# A minibinder interface with a tetratricopeptide repeat protein

The target is a tetratricopeptide repeat protein from Alphaproteobacteria.

Target sequence: MKENKLVKVDKLIRERKIDEAQFELSKLGSEFYKNPEYLYLRGKIFYLNKLYYLAIDTLLIALEFEQNNKNYNLIAEIYDVLGNKELSKKFLNFNSRLMAANSLKDELSGIYRKNH

Starting binder sequence: MSDIDEEEEELFKEYFKAIKEAAKKAKNREEGIEIIQELYDKFKDEGNEDFAPDLVAWALMKIAEKLNLDNDDALFLMGNFSDYFKDLKYFKED

In silico complex, binder last:
């Protein structure tokens, strides 16, 4: 049931119905605030509204709860839009190296602190 | 439960309408900050602080849209609220 609500939000985003996606996302309540899929969708909505650094912050928080290739890919895309090719490549490399949880966790903590 | 859900739906519609109207008043990014702060205070005073982070996110998006903010302006607006989202929305204790 709750997962159906997130699927609905994702579908609305794919259909470019961003206001409706935000409305449906906002109704999910505080139990979703640590859910990695919720955070990914929130970050994507921020990105589509050109709030690039808020999107990156949200996606980095999602990675603290669950390592996920789509979050790394979206962060890399956002840095590319911002013209930061170095950080874009760095996040694509994290996507490639998602096999070592401890190493990845240490790198994420360092990147998160640096970007704040 | 269904009565509660309908009440929440109507509450969100009213808040989203208020956010849209308030966003129309923003002439620049500095006014946008003031408008978001006032909306946040209103949502908290009305006992809806559990939803205030989401409503602030909505206000940010509507103001950015209204002002056609570029990356530097969006960074300025975002920077005034980034700690806000960390403390209230994404790191809330269970």
């Amino acid at each position: 049931m709750k997962e159906n609500k997130l699927v609905k939000v994702d579908k609305l985003i794919r259909e470019r119905k961003i206001d409706e996606a935000q409305f449906e996302l906002s109704k999910l309540g505080s139990e979703f605030y640590k859910n990695p899929e919720y955070l990914y969708l929130r970050g994507k909505i921020f990105y589509l509204n050109k709030l690039y650094y808020l999107a990156i912050d949200t996606l980095l928080i999602a990675l603290e709860f669950e390592q996920n290739n789509k979050n790394y890919n979206l962060i890399a895309e956002i840095y590319d839009v911002l013209g930061n090719k170095e950080l874009s490549k760095k996040f694509l490399n994290f996507n490639s190296r998602l096999m070592a949880a401890n190493s990845l966790k240490d790198e994420l903590s360092g990147i998160y602190r640096k970007n704040h | 439960m269904s009565d509660i859900d309908e009440e929440e739906e109507e509450l969100f519609k009213e808040y989203f309408k208020a956010i849209k109207e308030a966003a129309k008043k923003a002439k620049n990014r500095e006014e946008g900050i003031e408008i978001i702060q006032e909306l946040y205070d209103k949502f908290k005073d009305e006992g809806n602080e559990d939803f205030a982070p989401d409503l602030v996110a909505w206000a940010l998006m509507k103001i950015a849209e209204k002002l056609n903010l570029d990356n530097d302006d969006a960074l300025f607006l975002m920077g005034n609220f980034s700690d806000y989202f960390k403390d209230l929305k994404y790191f809330k204790e269970d």

All structures and binding outcomes here come from computed models of the complex and their scoring, not from measurement.

## The third helix and the loops

Trial 1 makes the binder replacements P53->L and M61->I, and the modelled interface improves. The starting design cannot be placed reliably on the target, whereas the variant docks with L53 against target Y33 and I61 against target F46 and N49. Both positions lie in the third helix, where branched hydrocarbon side chains plausibly suit the aromatic rings opposite, although their contributions cannot be separated. The variant becomes the template, the best design so far, on which subsequent replacements are made.

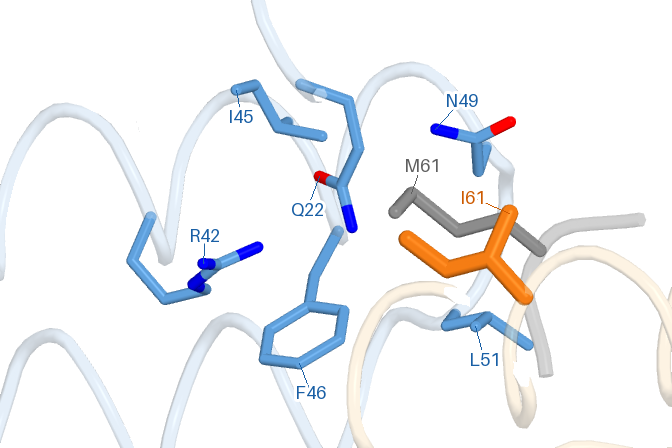
Binder M61->I near target F46 and N49, with the old side chain in gray, the new in orange and target residues in blue. Throughout, dashed lines are the polar contacts of just the one model drawn; a bond that most other predictions lack is treated as absent in the text.

Trial 2 combines L60->F with F91->M, and computed binding goes down sharply. In the template, binder L60 rests on target L54, and the loop residue F91 lies against target D57. The variant has no dependable binding position. A rigid ring at position 60 may crowd the helix, or position 91 may need its aromatic surface. Neither replacement is kept.

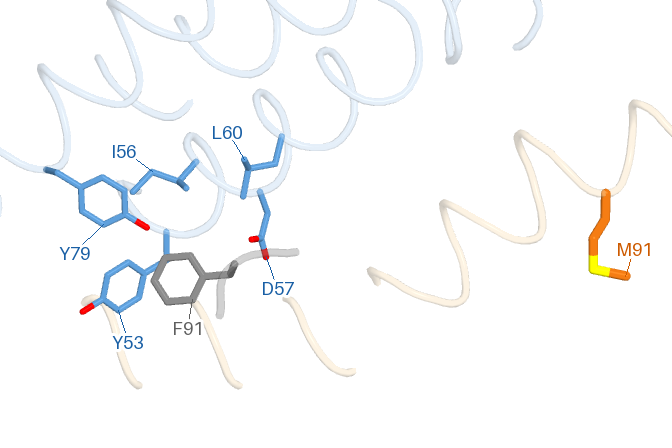
Binder F91->M, overlaid on the template's pose, near target Y53, D57 and L60.

With F43->I and F51->Y, trial 3 is far superior by the score. Binder position 43, in the second helix, makes no consistent target contact in either form. In the following loop, Y51 meets target K27 and G29 just as the phenylalanine does, while binder A64 gains a contact with target L51. A hydroxyl may suit the polar surroundings of position 51, but the contacts hardly explain so large a gain. Both replacements enter the template.

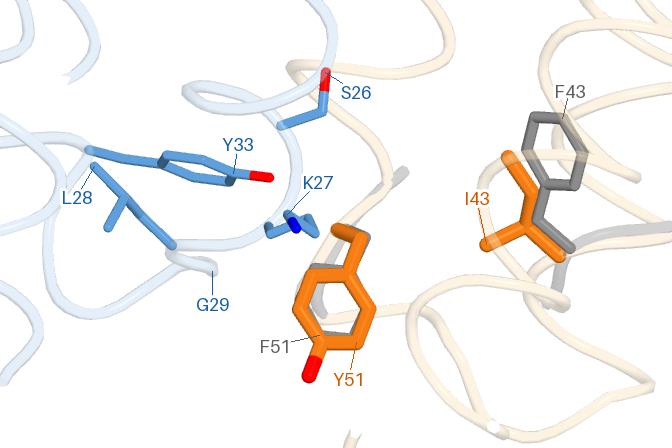
Binder F51->Y and F43->I, with the old binder overlaid on the new pose and target K27, G29 and Y33 drawn.

## Polar contacts and the adjoining hydrophobic face

Trial 4 introduces E9->R, D50->F and D87->E, a set predicted to be severely damaging. In the template, binder E9 lies against target F23 and forms a salt bridge with K27, although the target's acidic E24 is also close. Binder D50 hydrogen-bonds to target S30 and, through its backbone, to Y33, while binder D87 only grazes target K34. No reliable complex emerges for the variant, so it is discarded. Arginine would put a positive charge beside the target lysine, and phenylalanine cannot reproduce the aspartate's side-chain hydrogen bond; either could contribute.

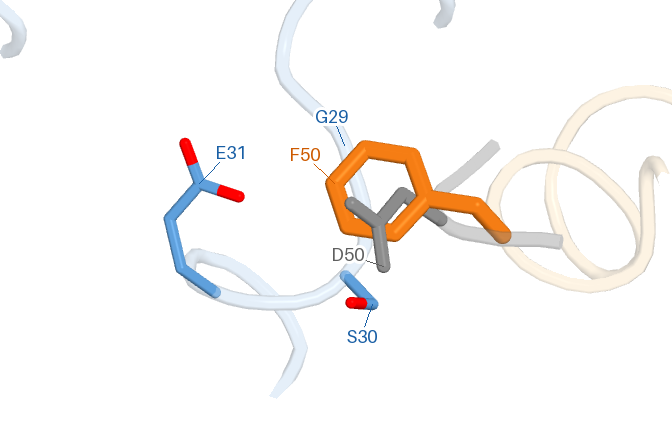
Binder D50->F beside target G29, S30 and E31.

In trial 5, D54->M and N71->I give a design predicted to bind much more weakly. Binder D54 forms a salt bridge with target R42 and a hydrogen bond with Y38, and also contacts target Q22 and S26. Binder N71, in the fourth helix, hydrogen-bonds to the backbone of target Y52 and Y53. Nonpolar side chains cannot supply these polar interactions, which may be why the variant's placement becomes uncertain. The template is unchanged.

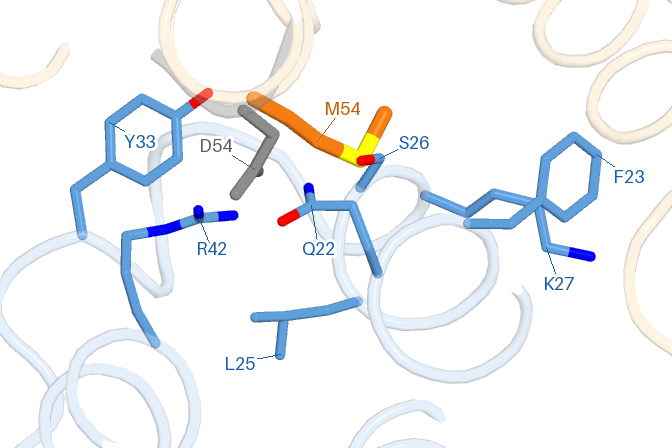
Binder D54->M, overlaid on the template's pose, among target Q22, S26, Y33 and R42.

Trial 6 pairs I61->L with A64->G, and the modelled interface deteriorates greatly. The template holds I61 against target F46 and N49 and A64 against target L51, whereas the variant finds no well-defined position and is set aside. Leucine keeps the hydrophobicity but moves the branch point, and glycine both removes a contacting methyl group and tends to loosen helices. Either change could disturb the fit of the third helix.

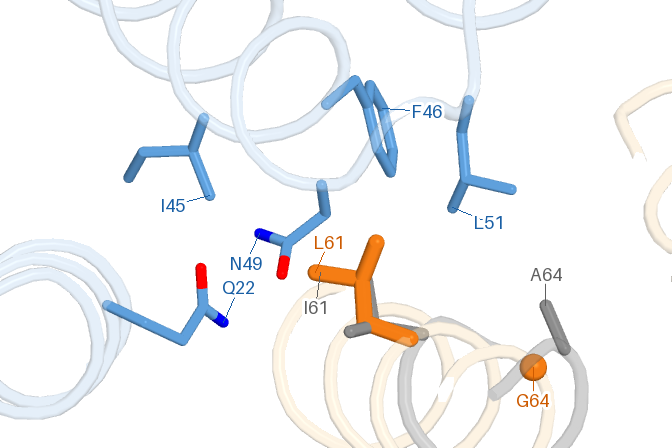
Binder I61->L and A64->G opposite target F46, N49 and L51.

Trial 7, comprising E9->R, A64->P and E93->W, is far inferior by the score. Binder E93 has no stable target partner in the template, so the other positions offer readier explanations for the loss of a credible docking. Arginine again cannot form the salt bridge with target K27, and proline may distort the helix where it meets target L51. An effect of the tryptophan cannot be excluded, and none of the three is retained.

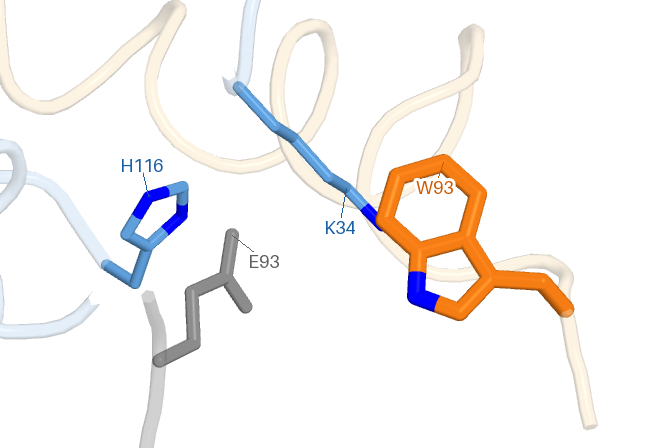
Binder E93->W, overlaid on the template's pose, with target K34 and H116.

Under D54->S and L60->E in trial 8, computed binding falls steeply. The variant cannot be positioned with confidence, and the template stands. Serine is polar but lacks the charge with which binder D54 pairs with target R42, while glutamate brings a charge to the hydrophobic contact with target L54. Together with trials 2 and 5, this suggests that position 54 needs its carboxylate and position 60 an aliphatic side chain, although neither is varied alone.

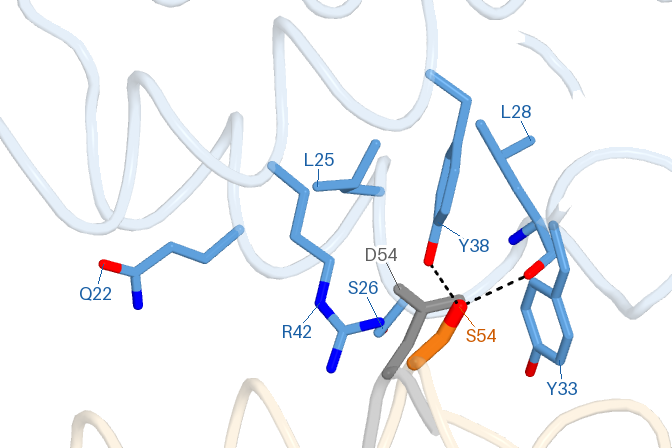
Binder D54->S near target Y33, Y38 and R42.

## The first and third helices and the C-terminal tail

Trial 9 applies E8->Y and W58->K, which together are predicted to be highly damaging. Binder E8 makes only glancing contact with target K5 and K27, whereas W58 lies against target D19 and Q22. Lysine might in principle pair with that aspartate, but the variant yields no trustworthy arrangement and is dropped. Loss of the broad aromatic surface is one possible cause, and removal of an acid near two target lysines is another.

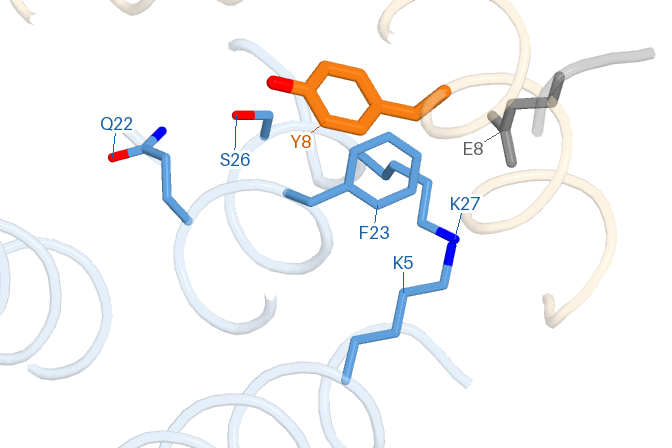
Binder E8->Y, overlaid on the template's pose, near target K5, F23 and K27.

The variant of trial 10 carries L53->V and K62->S and is predicted to bind more weakly. Like leucine, V53 touches target Y33 and hydrogen-bonds to it through the backbone. Binder S62, however, has no lasting contact, so the lysine's salt bridge with target D19 disappears. That loss is the more visible explanation, though the smaller valine may also fit less well. The template keeps L53 and K62.

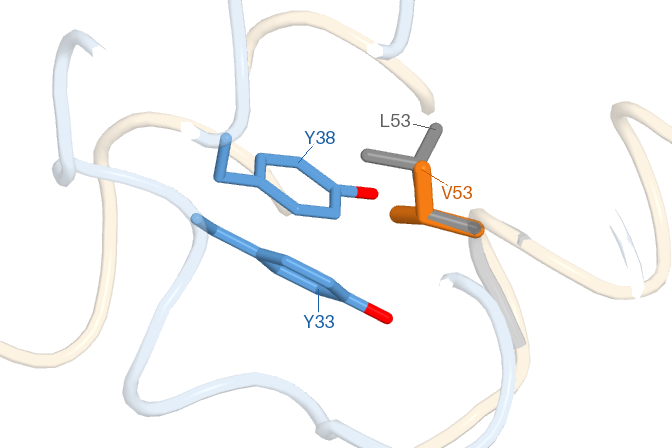
Binder L53->V beside target Y33 and Y38.

Trial 11 brings together F12->I, D72->E and D94->Q, and computed binding goes up. In the first helix, F12 spans target F23, S26 and K27, whereas I12 contacts only F23 in this model. Binder E72 preserves the contact with target Y53, and Q94 exchanges a salt bridge with target R113 for a faint contact with E64. Elsewhere, binder E9 settles against target K27 and is no longer close to target E24, binder D54 gains contact with target Y33, and binder Y51 leaves target K27. Relief of charge repulsion may contribute to the gain. All three replacements are carried forward.

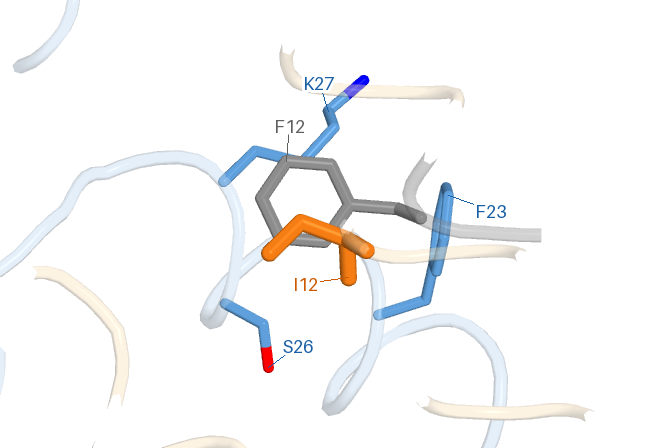
Binder F12->I facing target F23, S26 and K27.

In trial 12, K13->V and K89->F are predicted to be tolerated, leaving computed binding essentially level. Binder position 13 touches target F23 with either side chain. Position 89 gives up a salt bridge with target D57, keeps its contact with target I61 and adds target L39, while binder S82 reaches target Y112. The added packing may offset the lost charge pair. The template remains as it is.

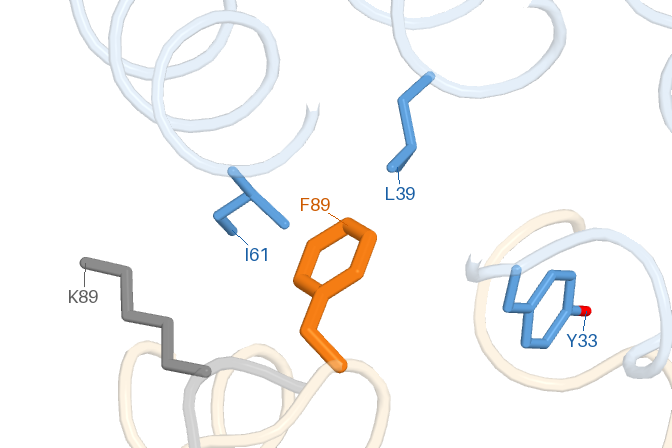
Binder K89->F, with the old binder overlaid on the new pose, near target Y33, L39 and I61.

## The faces of the third and fourth helices

Trial 13 makes the replacements A57->F, W58->L and N71->Y, and the modelled interface deteriorates severely. Binder F57 meets the same target residues as alanine, R42 and F46, while L58 retains target Q22 but loses D19. Binder Y71 lies against target Y53 and L54 and hydrogen-bonds to D57, forfeiting the asparagine's bond to the backbone of target Y52. The binder shifts: its Y90 gains a hydrogen bond to target T58, but its L53 parts from target Y38 and its D54 from target Y33. The added bulk plausibly displaces the helices, and the variant is not adopted.

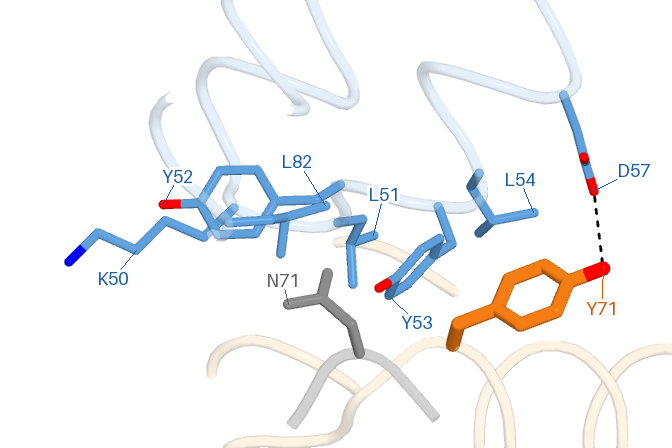
Binder N71->Y near target Y52, Y53, L54 and D57.

Trial 14 combines K20->L, W58->F and E93->L, and the design is predicted to bind more tightly. Binder positions 20 and 93 have no persistent target contact before or after, and F58 keeps target Q22 while releasing D19. In the tail, binder D87 gains a salt bridge with target K34 and L88 reaches target F65. Binder E9 and L75 cease to press against target K27 and I111, respectively, and binder D54 loses its backbone hydrogen bond to target Q22. The rearranged tail may outweigh these losses, but no single replacement can be credited. All three join the template.

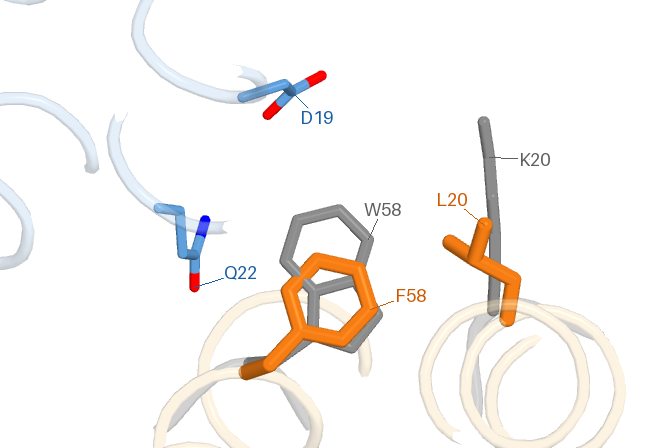
Binder W58->F and K20->L, shown with target D19 and Q22.

With A57->L and A74->N, trial 15 is inferior by the score. Binder L57 still contacts target R42 and F46, and N74 engages target L51 more fully than alanine does. Binder D50 and I61 also gain contacts, but binder A52 and D54 lose hydrogen bonds to target Y33, and binder L53 separates from target Y38. As in trial 13, a larger residue at position 57 may lever the start of the helix away from these tyrosines. The template is retained.

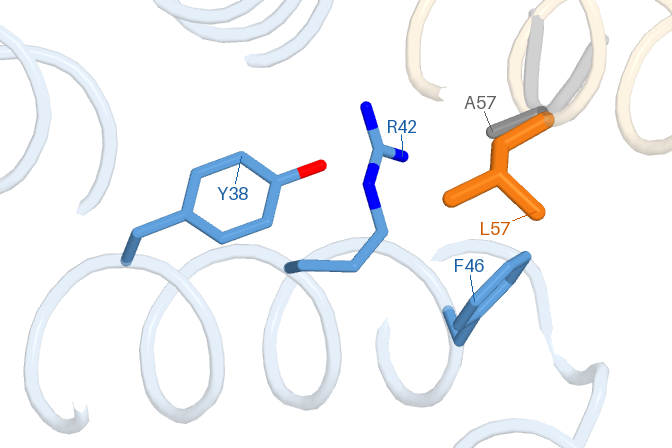
Binder A57->L among target Y38, R42 and F46.

Trial 16 introduces L55->T and A64->S, and computed binding drops by a wide margin. Position 55 has no regular target contact in either form, while S64 only brushes target L51, on which the alanine rests. Binder Y51, A52 and D54 lose hydrogen bonds to target Y33, although binder L93 gains contacts with target L60 and F91. Serine may suit the hydrophobic contact poorly, and threonine may unsettle the binder's own helix or core. Neither replacement is kept.

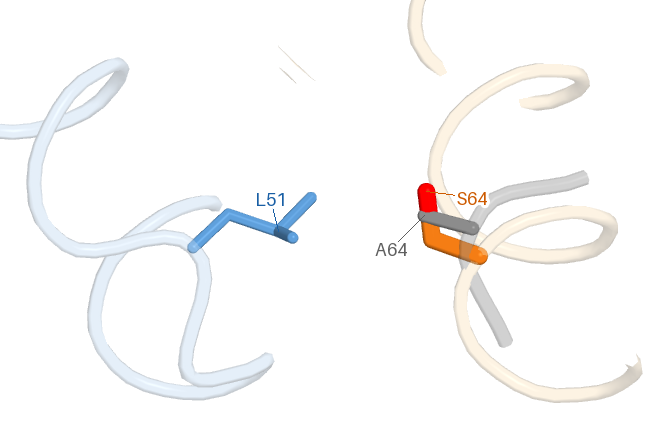
Binder A64->S beside target L51.

## The interface as a whole

The best design overall is that of trial 14, which is far superior to the start by the score and has a confidently predicted interface. It carries F12->I, K20->L, F43->I, F51->Y, P53->L, W58->F, M61->I, D72->E, E93->L and D94->Q.

Final binder sequence: MSDIDEEEEELIKEYFKAILEAAKKAKNREEGIEIIQELYDKIKDEGNEDYALDLVAFALIKIAEKLNLDNEDALFLMGNFSDYFKDLKYFKLQ

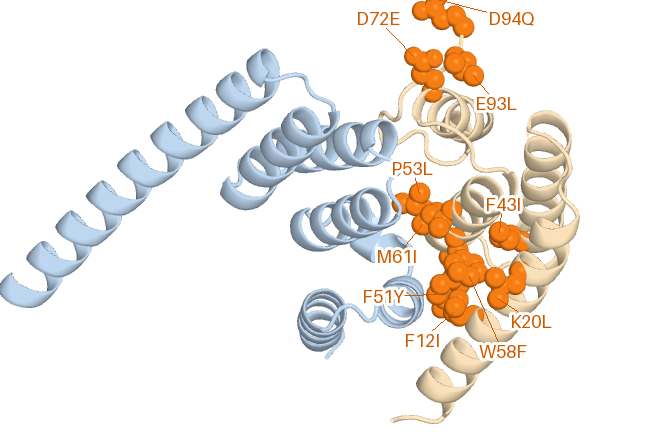
The final complex, with the target in pale blue, the binder in pale orange and side chains that differ from the start as orange spheres.

Because every trial changes several residues, preferences at individual positions remain inferences. The predictions favor a polar anchor at binder positions 50 to 54, with backbone hydrogen bonds to target Y33, aspartate at 50 for target S30, and aspartate at 54 for target Y38 and R42. Along the third helix, they favor closely sized hydrophobic side chains: leucine at 53 and 60, isoleucine at 61, an aromatic ring at 58, and alanine at 57 and 64.

Around this centre, the favored binder covers target F23 with I12 and F16, bonds to the backbone of target Y52 through N71, and lays L75, M78 and Y90 against target L54. Binder K62 and D87 supply opposite charges to target D19 and K34. The predictions argue against removing the acids at binder positions 50 and 54, reversing the charge at 9, enlarging 57, placing charge at 58 or 60, or exchanging N71 for a hydrophobic or bulky residue. They likewise disfavor glycine, proline and serine at 64, where a small, nonpolar, helix-forming residue appears to suit the target best.